Designing a minibinder against pyridoxamine 5-phosphate oxidase from Vibrio caribbeanicus

The site on pyridoxamine 5-phosphate oxidase from Vibrio caribbeanicus poses a problem of mixed chemistry. Its helices present aromatic and aliphatic side chains right beside glutamates, lysines and an arginine. A binder has to cover the greasy surface while leaving the charged groups either a partner or access to water.

The target sequence, which may be a single domain of the enzyme, is: MSVNLSNLPVEEKNIIELEKQAAFLVWQIRESKAMPEHIETQANKISDSREREAFLDFITKYKQIMNVA

The starting design is a helical minibinder of 76 residues: SAADRLRRAFERAKVIPDSDKEYPPGFVDFAIDLLRAIRRQVREARKTSDQPDALAELIDEISADIRRWEAIRAAQ

Predicted structure:
């Protein structure tokens, strides 16, 4: 994602990046470019539980925005 | 207000178009589709809003960003 992150704390940069990753994955699923199972695969790579939950919340948010089941 | 919430959603979701930057495959199409989805939500909200002028301004801003992304896509 093309936003300027250089001036943000590391934790905020991580959450901003996770939101963009979730939005892009939801779009890929909508376009049949990724399988829905990829959500869990990508979530499992996130070791911090707070970040993992935020990622899943973003998935839910962008499914609603992009009208994906 | 609904208008404030929708503007914040737009600001959080948008990526600033940069005609000098190279984007990963599919990213420009994704950016356009996301903005179109947000614009659809704003248009629907405008139908029943007590702030239709604020939402019309937001629709115009989203539309301008879509046109900038479309220009980037056409140049690639």
């Amino acid at each position: 994602m093309s936003v300027n992150l250089s001036n943000l704390p590391v934790e905020e940069k991580n959450i901003i990046e996770l939101e963009k990753q979730a939005a892009f994955l939801v779009w890929q699923i909508r376009e049949s470019k990724a399988m829905p199972e990829h959500i869990e695969t990508q979530a499992n790579k996130i070791s911090d539980s707070r970040e993992r939950e935020a990622f899943l919340d973003f998935i839910t948010k962008y499914k609603q925005i992009m009208n994906v089941a | 207000s609904a208008a404030d919430r929708l503007r914040r959603a737009f600001e959080r979701a948008k990526v600033i178009p940069d005609s000098d930057k190279e984007y990963p495959p599919g990213f420009v199409d994704f950016a356009i589709d996301l903005l179109r989805a947000i614009r659809r939500q704003v248009r629907e909200a405008r139908k029943t809003s007590d702030q239709p002028d604020a939402l019309a301004e937001l629709i115009d801003e989203i539309s301008a960003d879509i046109r900038r992304w479309e220009a980037i896509r056409a140049a690639q």

Every structure and effect reported here is a computed prediction, not a measurement.

In the starting model, the binder's second helix lies across the site. Its D29 rests against target W27, and its F30 meets target A23, F24 and W27. Binder D33 hydrogen bonds to target W27 and pairs with target R30, while sitting near the like charge of target E31. Further along, binder L34 touches target Y62 and binder A37 touches target I65. From the first helix, binder R12 forms a salt bridge with target E19, close to the positive charge of target K61. Binder V15 and F27 contact target M1.

Each variant is made from, and compared with, the parent sequence, meaning the best design up to that point.

1. D20A removes a carboxylate from a binder loop, at a position with no stable contact to the target. For this variant, the predicted strength of binding grows, and A20 enters the parent sequence. The alanine finds no lasting partner either, so the contacts do not explain the gain.

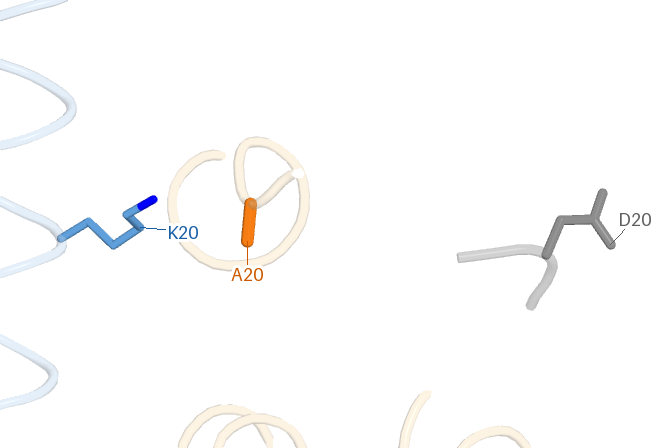
Binder mutation D20A near target K20, with the old binder overlaid on the new pose, the old side chain in gray, the new one in orange and the target residue in blue. Each close-up shows one of several predicted models, with close polar atoms joined by dashes; only those that persist from model to model count as bonds in the text.

2. F30V puts a small, branched side chain in the binder's second helix, replacing a ring that in the parent lies against target A23, F24, W27 and M66. Once valine is in place, the binder is predicted to hold the target far more loosely, and F30 stays. The variant cannot be placed reliably on the target. Valine is probably too short to span the hydrophobic patch that the ring covers.

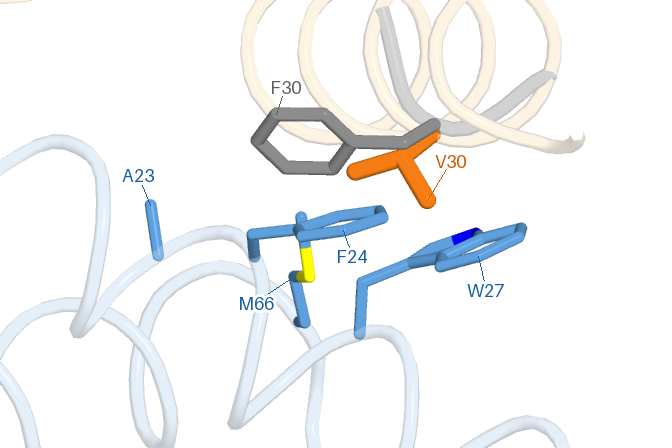
F30V overlaid on the parent's pose, with target A23, F24, W27 and M66.

3. A20G takes the methyl group off the binder's loop alanine, which has no steady partner on the target. The bottom line is that predicted binding is essentially unaffected, and the parent keeps A20. Glycine also stays free of the target. Elsewhere, binder I16 meets target Y62 and binder F27 meets target K20, while binder R12 approaches the like charge of target K61. These shifts may offset one another or simply matter little.

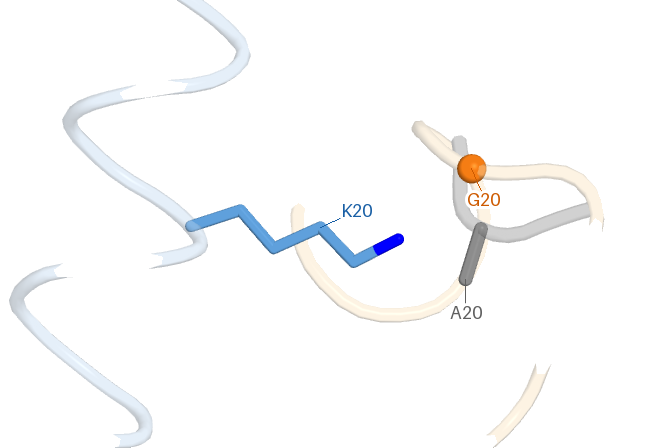
A20G in the binder, shown with target K20.

4. Q41L exchanges an amide for a hydrocarbon on the binder's second helix, where glutamine only grazes target Q64 and I65. Computed binding strengthens, and L41 is carried forward. The leucine settles against target I65, although binder F27 loses its packing against target F24. An aliphatic side chain is probably a better companion for isoleucine, since the two can bury surface without stripping water from a polar group.

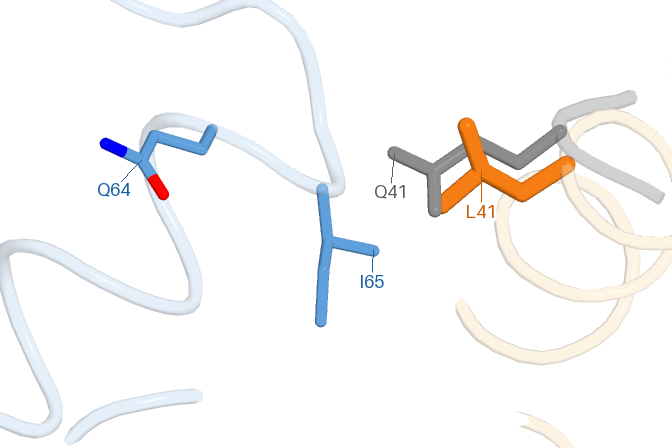
Q41L beside target Q64 and I65.

5. L34F enlarges a second-helix leucine of the binder that sits against target Y62 and M66. With phenylalanine there, the binder is expected to bind much more weakly, so L34 is retained. No dependable bound arrangement emerges. Both residues are hydrophobic, which suggests a problem of shape: the space may not accept a broad, rigid ring.

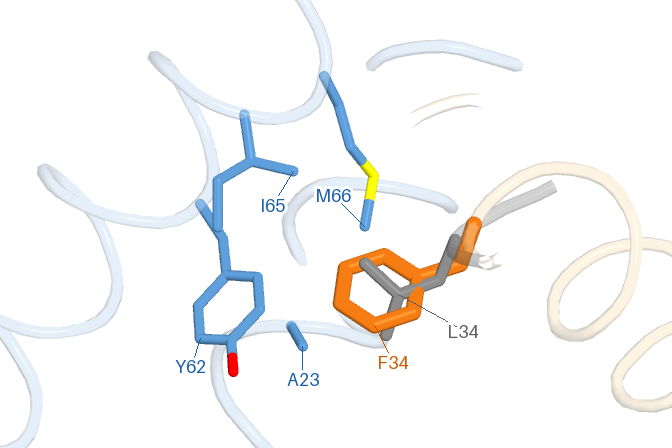
L34F superposed on the parent's pose, with target A23, Y62, I65 and M66.

6. F30K replaces the binder ring that contacts target A23, F24, W27 and M66 with a flexible, positively charged chain. The result is far poorer predicted binding, and the parent is unchanged. The model gives no trustworthy placement. Lysine has length but no flat face, and putting its charge on this nonpolar patch would probably be costly.

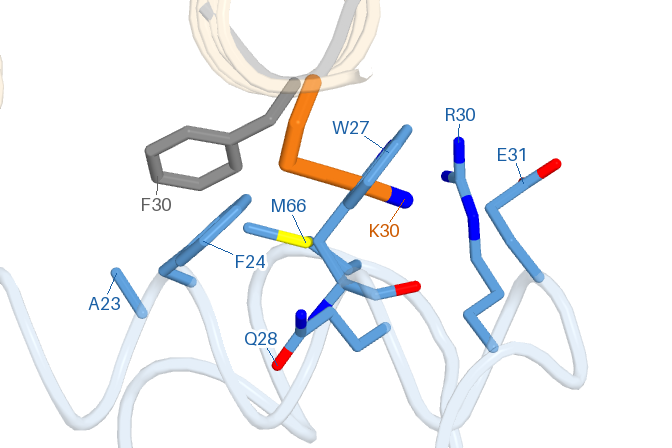
F30K overlaid on the parent's pose, among target residues including A23, F24, W27, E31 and M66.

7. L34I swaps the binder leucine touching target Y62 and M66 for its isomer. Predicted affinity falls steeply, and leucine stays. The position of the bound variant is uncertain. Isoleucine has the same volume but branches next to the backbone and suits a helix somewhat less. Together with L34F, this suggests that the site depends on leucine's particular shape.

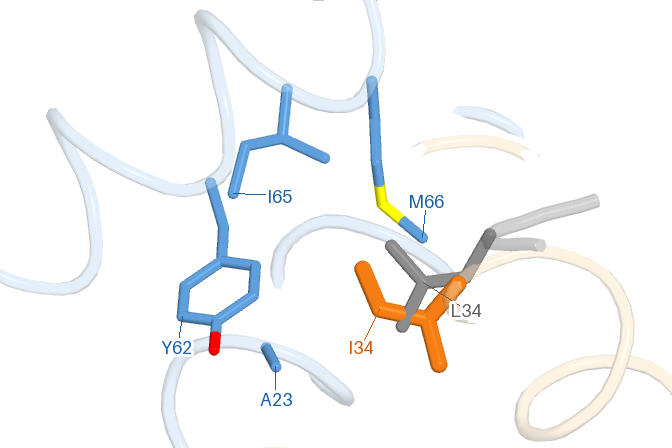
L34I with target A23, Y62, I65 and M66.

8. F30Y adds a hydroxyl to the binder ring nestled among target A23, F24, W27 and M66. Once it is added, the modelled binder grips the target far less tightly, and the mutation is dropped. There is no reliable complex to inspect. Aromatic character alone is apparently insufficient, and the hydroxyl may crowd the patch or be buried without a hydrogen-bond partner.

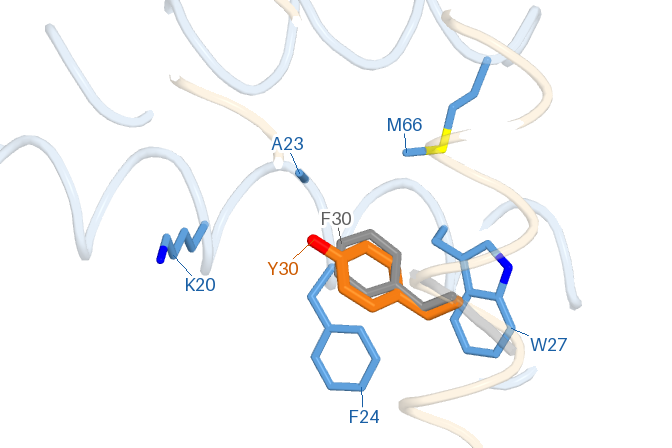
F30Y superposed on the parent's pose, with target K20, A23, F24, W27 and M66.

9. F27I alters a ring near the start of the binder's second helix that, in this parent, only brushes target F24. The upshot is much weaker computed binding, and F27 remains. The variant has no well-defined placement, and so light a contact does not explain so large a loss. The ring may help organize the binder itself next to the interface.

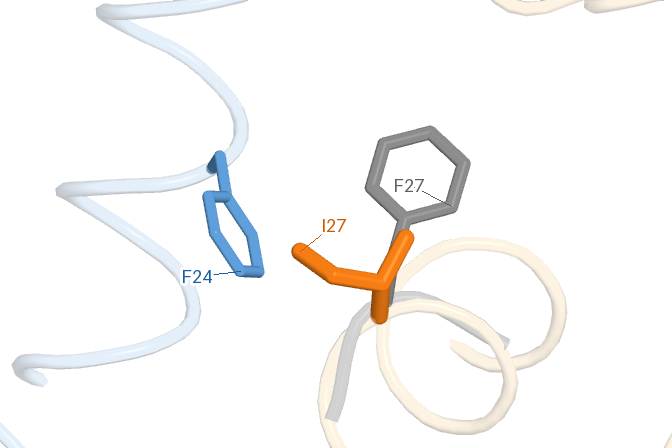
F27I overlaid on the parent's pose near target F24.

10. D29E lengthens by one methylene the binder aspartate that leans on target W27. For this variant, the expected strength of binding shrinks, and the parent keeps D29. Glutamate still lies against target W27 and carries the same charge, so the contacts offer no clear cause. The longer chain may cost more to hold still.

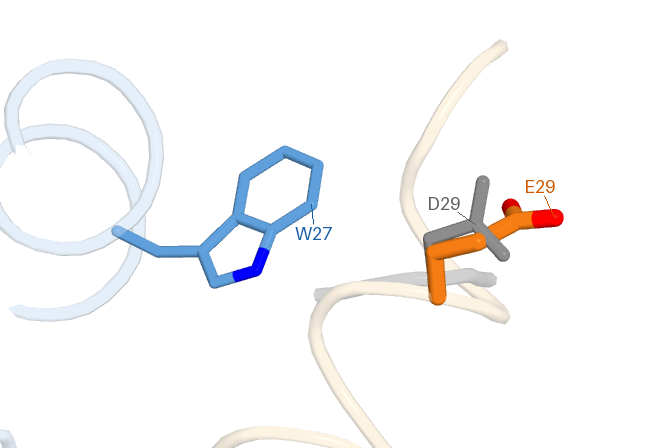
D29E beside target W27.

11. V15I, F30I and R40L are made together in the binder. V15, on the first helix, skims target K20; F30 covers target A23, F24, W27 and M66; and R40, on the second helix, hydrogen bonds to the backbone of target I65. With all three in place, the binder is predicted to bind far more loosely, and none is kept. No credible bound geometry results. Losing F30 is a plausible cause given its other replacements, but leucine also cannot make the arginine's hydrogen bond, and the effects cannot be separated.

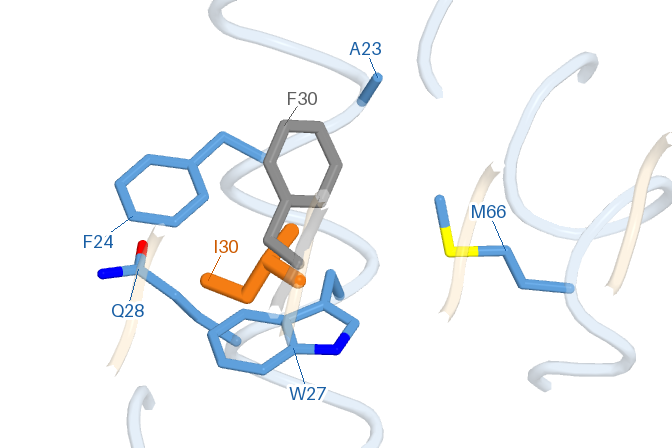
F30I from the triple variant, overlaid on the parent's pose with target A23, F24, W27, Q28 and M66.

12. F27Y, F30M and D33E change the binder's second helix together. F27 lightly touches target F24, and F30 sits on target A23, F24, W27 and M66. D33 rests on and hydrogen bonds to target W27, and it pairs with target R30 near target E31. The bottom line is far poorer predicted binding, and the parent stands. The model cannot settle the variant on the target. Each exchange is chemically conservative, so the region probably needs a precise fit, though no single mutation can be blamed.

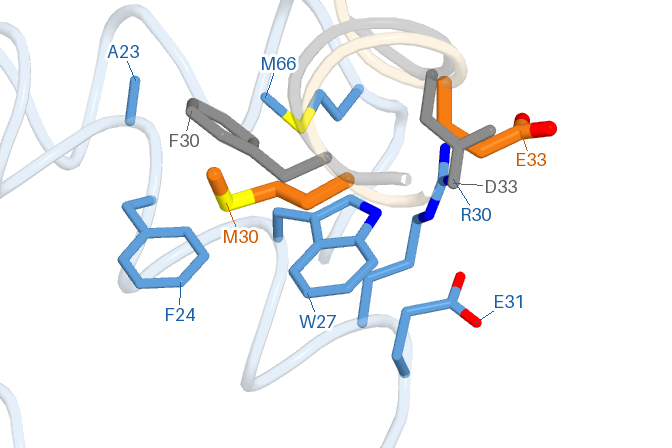
F30M and D33E superposed on the parent's pose, with target A23, F24, W27, R30, E31 and M66.

13. R40W puts an indole in place of the binder arginine that hydrogen bonds to the backbone of target I65. Modelled binding weakens sharply, and R40 is retained. The resulting complex is too uncertain to assign contacts. A long, flexible donor can reach a backbone carbonyl in a way that bulky tryptophan probably cannot.

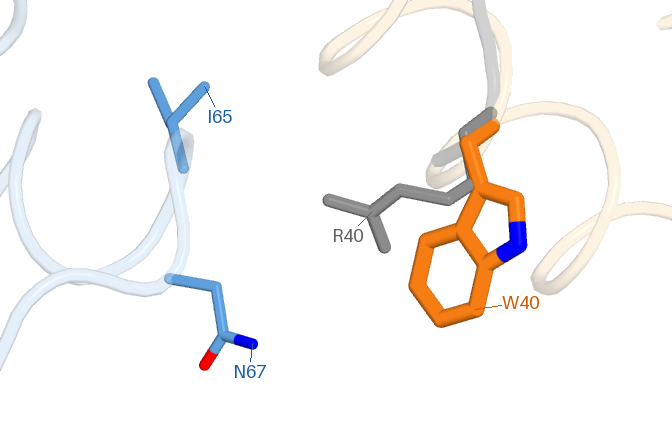
R40W near target I65 and N67.

14. R12N shortens and neutralizes a first-helix arginine of the binder, which in this parent makes only glancing contact with target E19 and K20. With asparagine there, the binder is predicted to bind more tightly, and N12 joins the parent sequence. The new side chain just brushes target E19, K20, K61 and Y62, so no firm contact accounts for the gain. A positive charge near the target's lysines may be a liability when it is not well paired with target E19.

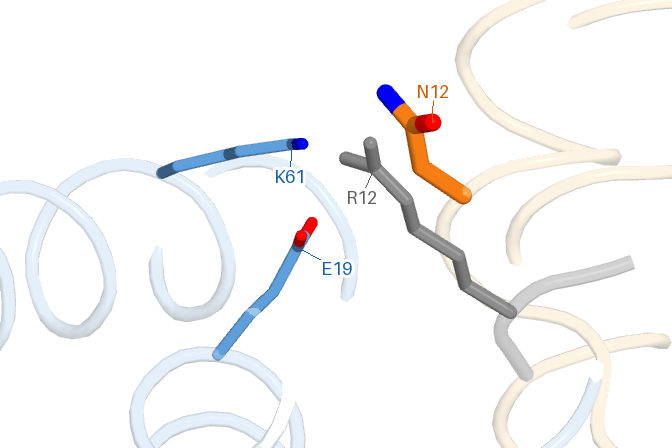
R12N with target E19 and K61.

15. A37S adds a hydroxyl to the binder's second-helix alanine that abuts target I65. The net effect is poorer computed binding, and A37 stays. Serine keeps the contact with target I65, but it probably pays for bringing a polar group against hydrocarbon, and it is also a weaker helix former.

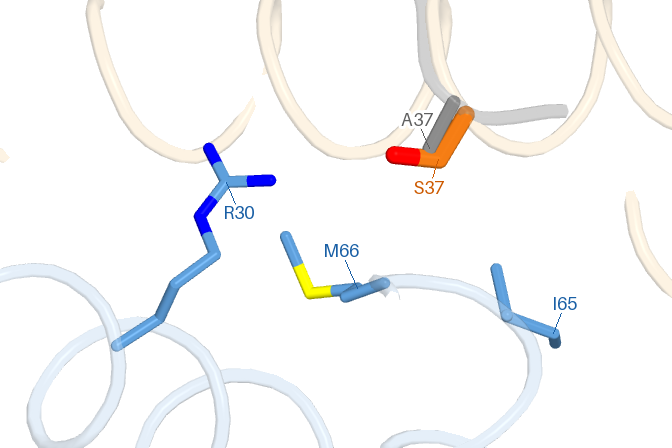
A37S with target R30, I65 and M66.

16. A54L enlarges an alanine on the binder's third helix that has no persistent contact with the target. Predicted binding strength declines, and the parent keeps A54. Leucine does not engage the target either, so the contacts leave the loss unexplained. An effect on the binder's own packing is possible.

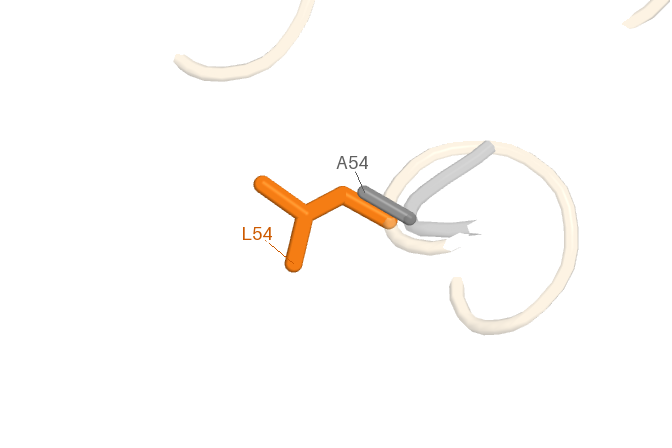
A54L in the binder, with no target residue near enough to draw.

17. D4E, A9L and N12R all fall on the binder's first helix. D4 and A9 have no stable target contacts, while N12 grazes target E19, K20, K61 and Y62. Once the three are introduced, the binder is expected to hold the target more tightly, and all are carried forward. The binder shifts on the target: L9 now lies against target I65, and the restored R12 rests on target E19 and forms a salt bridge with it. Binder E4 remains unengaged. The added hydrophobic contact and the charge pair may both help, but none of the mutations is isolated here. Set beside R12N, this suggests that arginine's value depends on whether the geometry lets it pair.

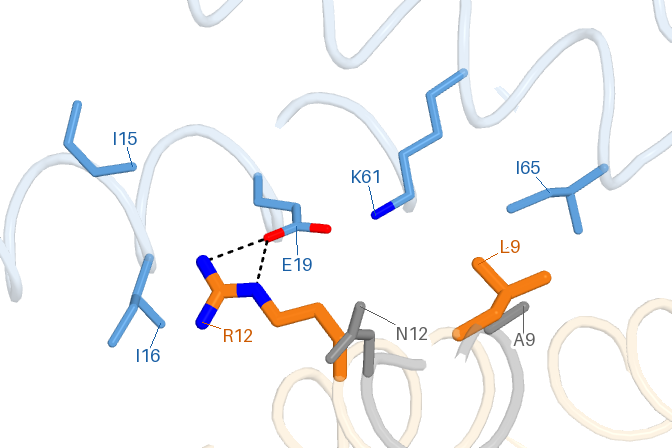
N12R and A9L with target I15, I16, E19, K61 and I65.

18. P17L replaces a proline at the end of the binder's first helix that makes no lasting contact with the target. The outcome is improved predicted binding, and L17 is kept. Leucine has no steady target partner itself, but binder V15 now meets target I16 and binder F27 meets target K20. Removing proline frees the backbone and restores an amide hydrogen, which may let the neighboring residues settle closer to the target.

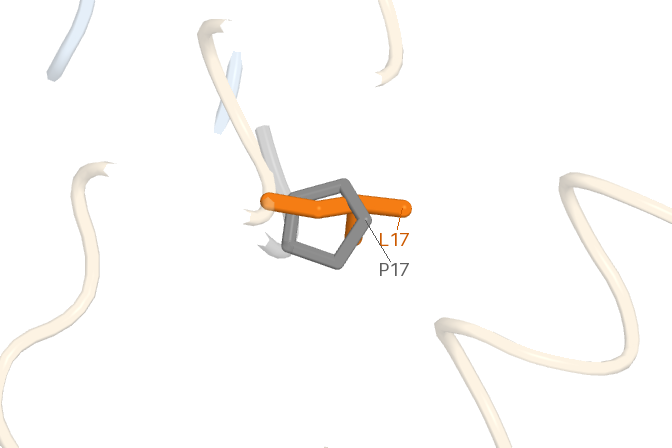
P17L in the binder, with no target residue within drawing range.

The best design carries D4E, A9L, P17L, D20A and Q41L, with position 12 back at its original arginine. It is predicted to bind far better than the starting design, and its interface is modelled with confidence.

Its sequence is: SAAERLRRLFERAKVILDSAKEYPPGFVDFAIDLLRAIRRLVREARKTSDQPDALAELIDEISADIRRWEAIRAAQ

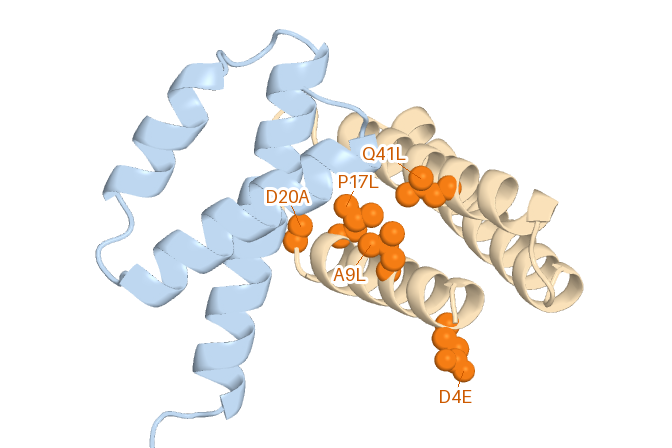
The whole final complex, with the target in pale blue, the binder in pale orange and the side chains that differ from the start as orange spheres.

Against this target, the predictions favor a closely fitted hydrophobic face on the binder's second helix. They prefer phenylalanine at binder position 30 over target A23, F24 and W27, leucine at 34 against target Y62, and phenylalanine at 27 beside target K20 and F24. Around target I65 they favor nonpolar binder side chains: a small alanine at 37, leucine at 41 and, on the evidence of a combined variant, leucine at 9. Binder V15, I16 and P24 extend the packing toward target I16, E19, K20 and F24.

For the polar contacts, the favored binder has a short aspartate at 29 against target W27 and keeps arginine at 40. It also has D33 engaging target W27 and R30, and R12 placed to pair with target E19, though neither pairing is tested in isolation. Outside the direct contacts, the predictions prefer leucine to proline at binder position 17, a small neutral residue at 20, and alanine to leucine at 54. They argue against a hydroxyl at binder position 30 or 37, a longer acid at 29 and a bulky ring at 40. Above all, they argue against treating similar side chains as interchangeable at binder positions 27, 30 and 34, where every replacement tried comes with a large loss of predicted binding.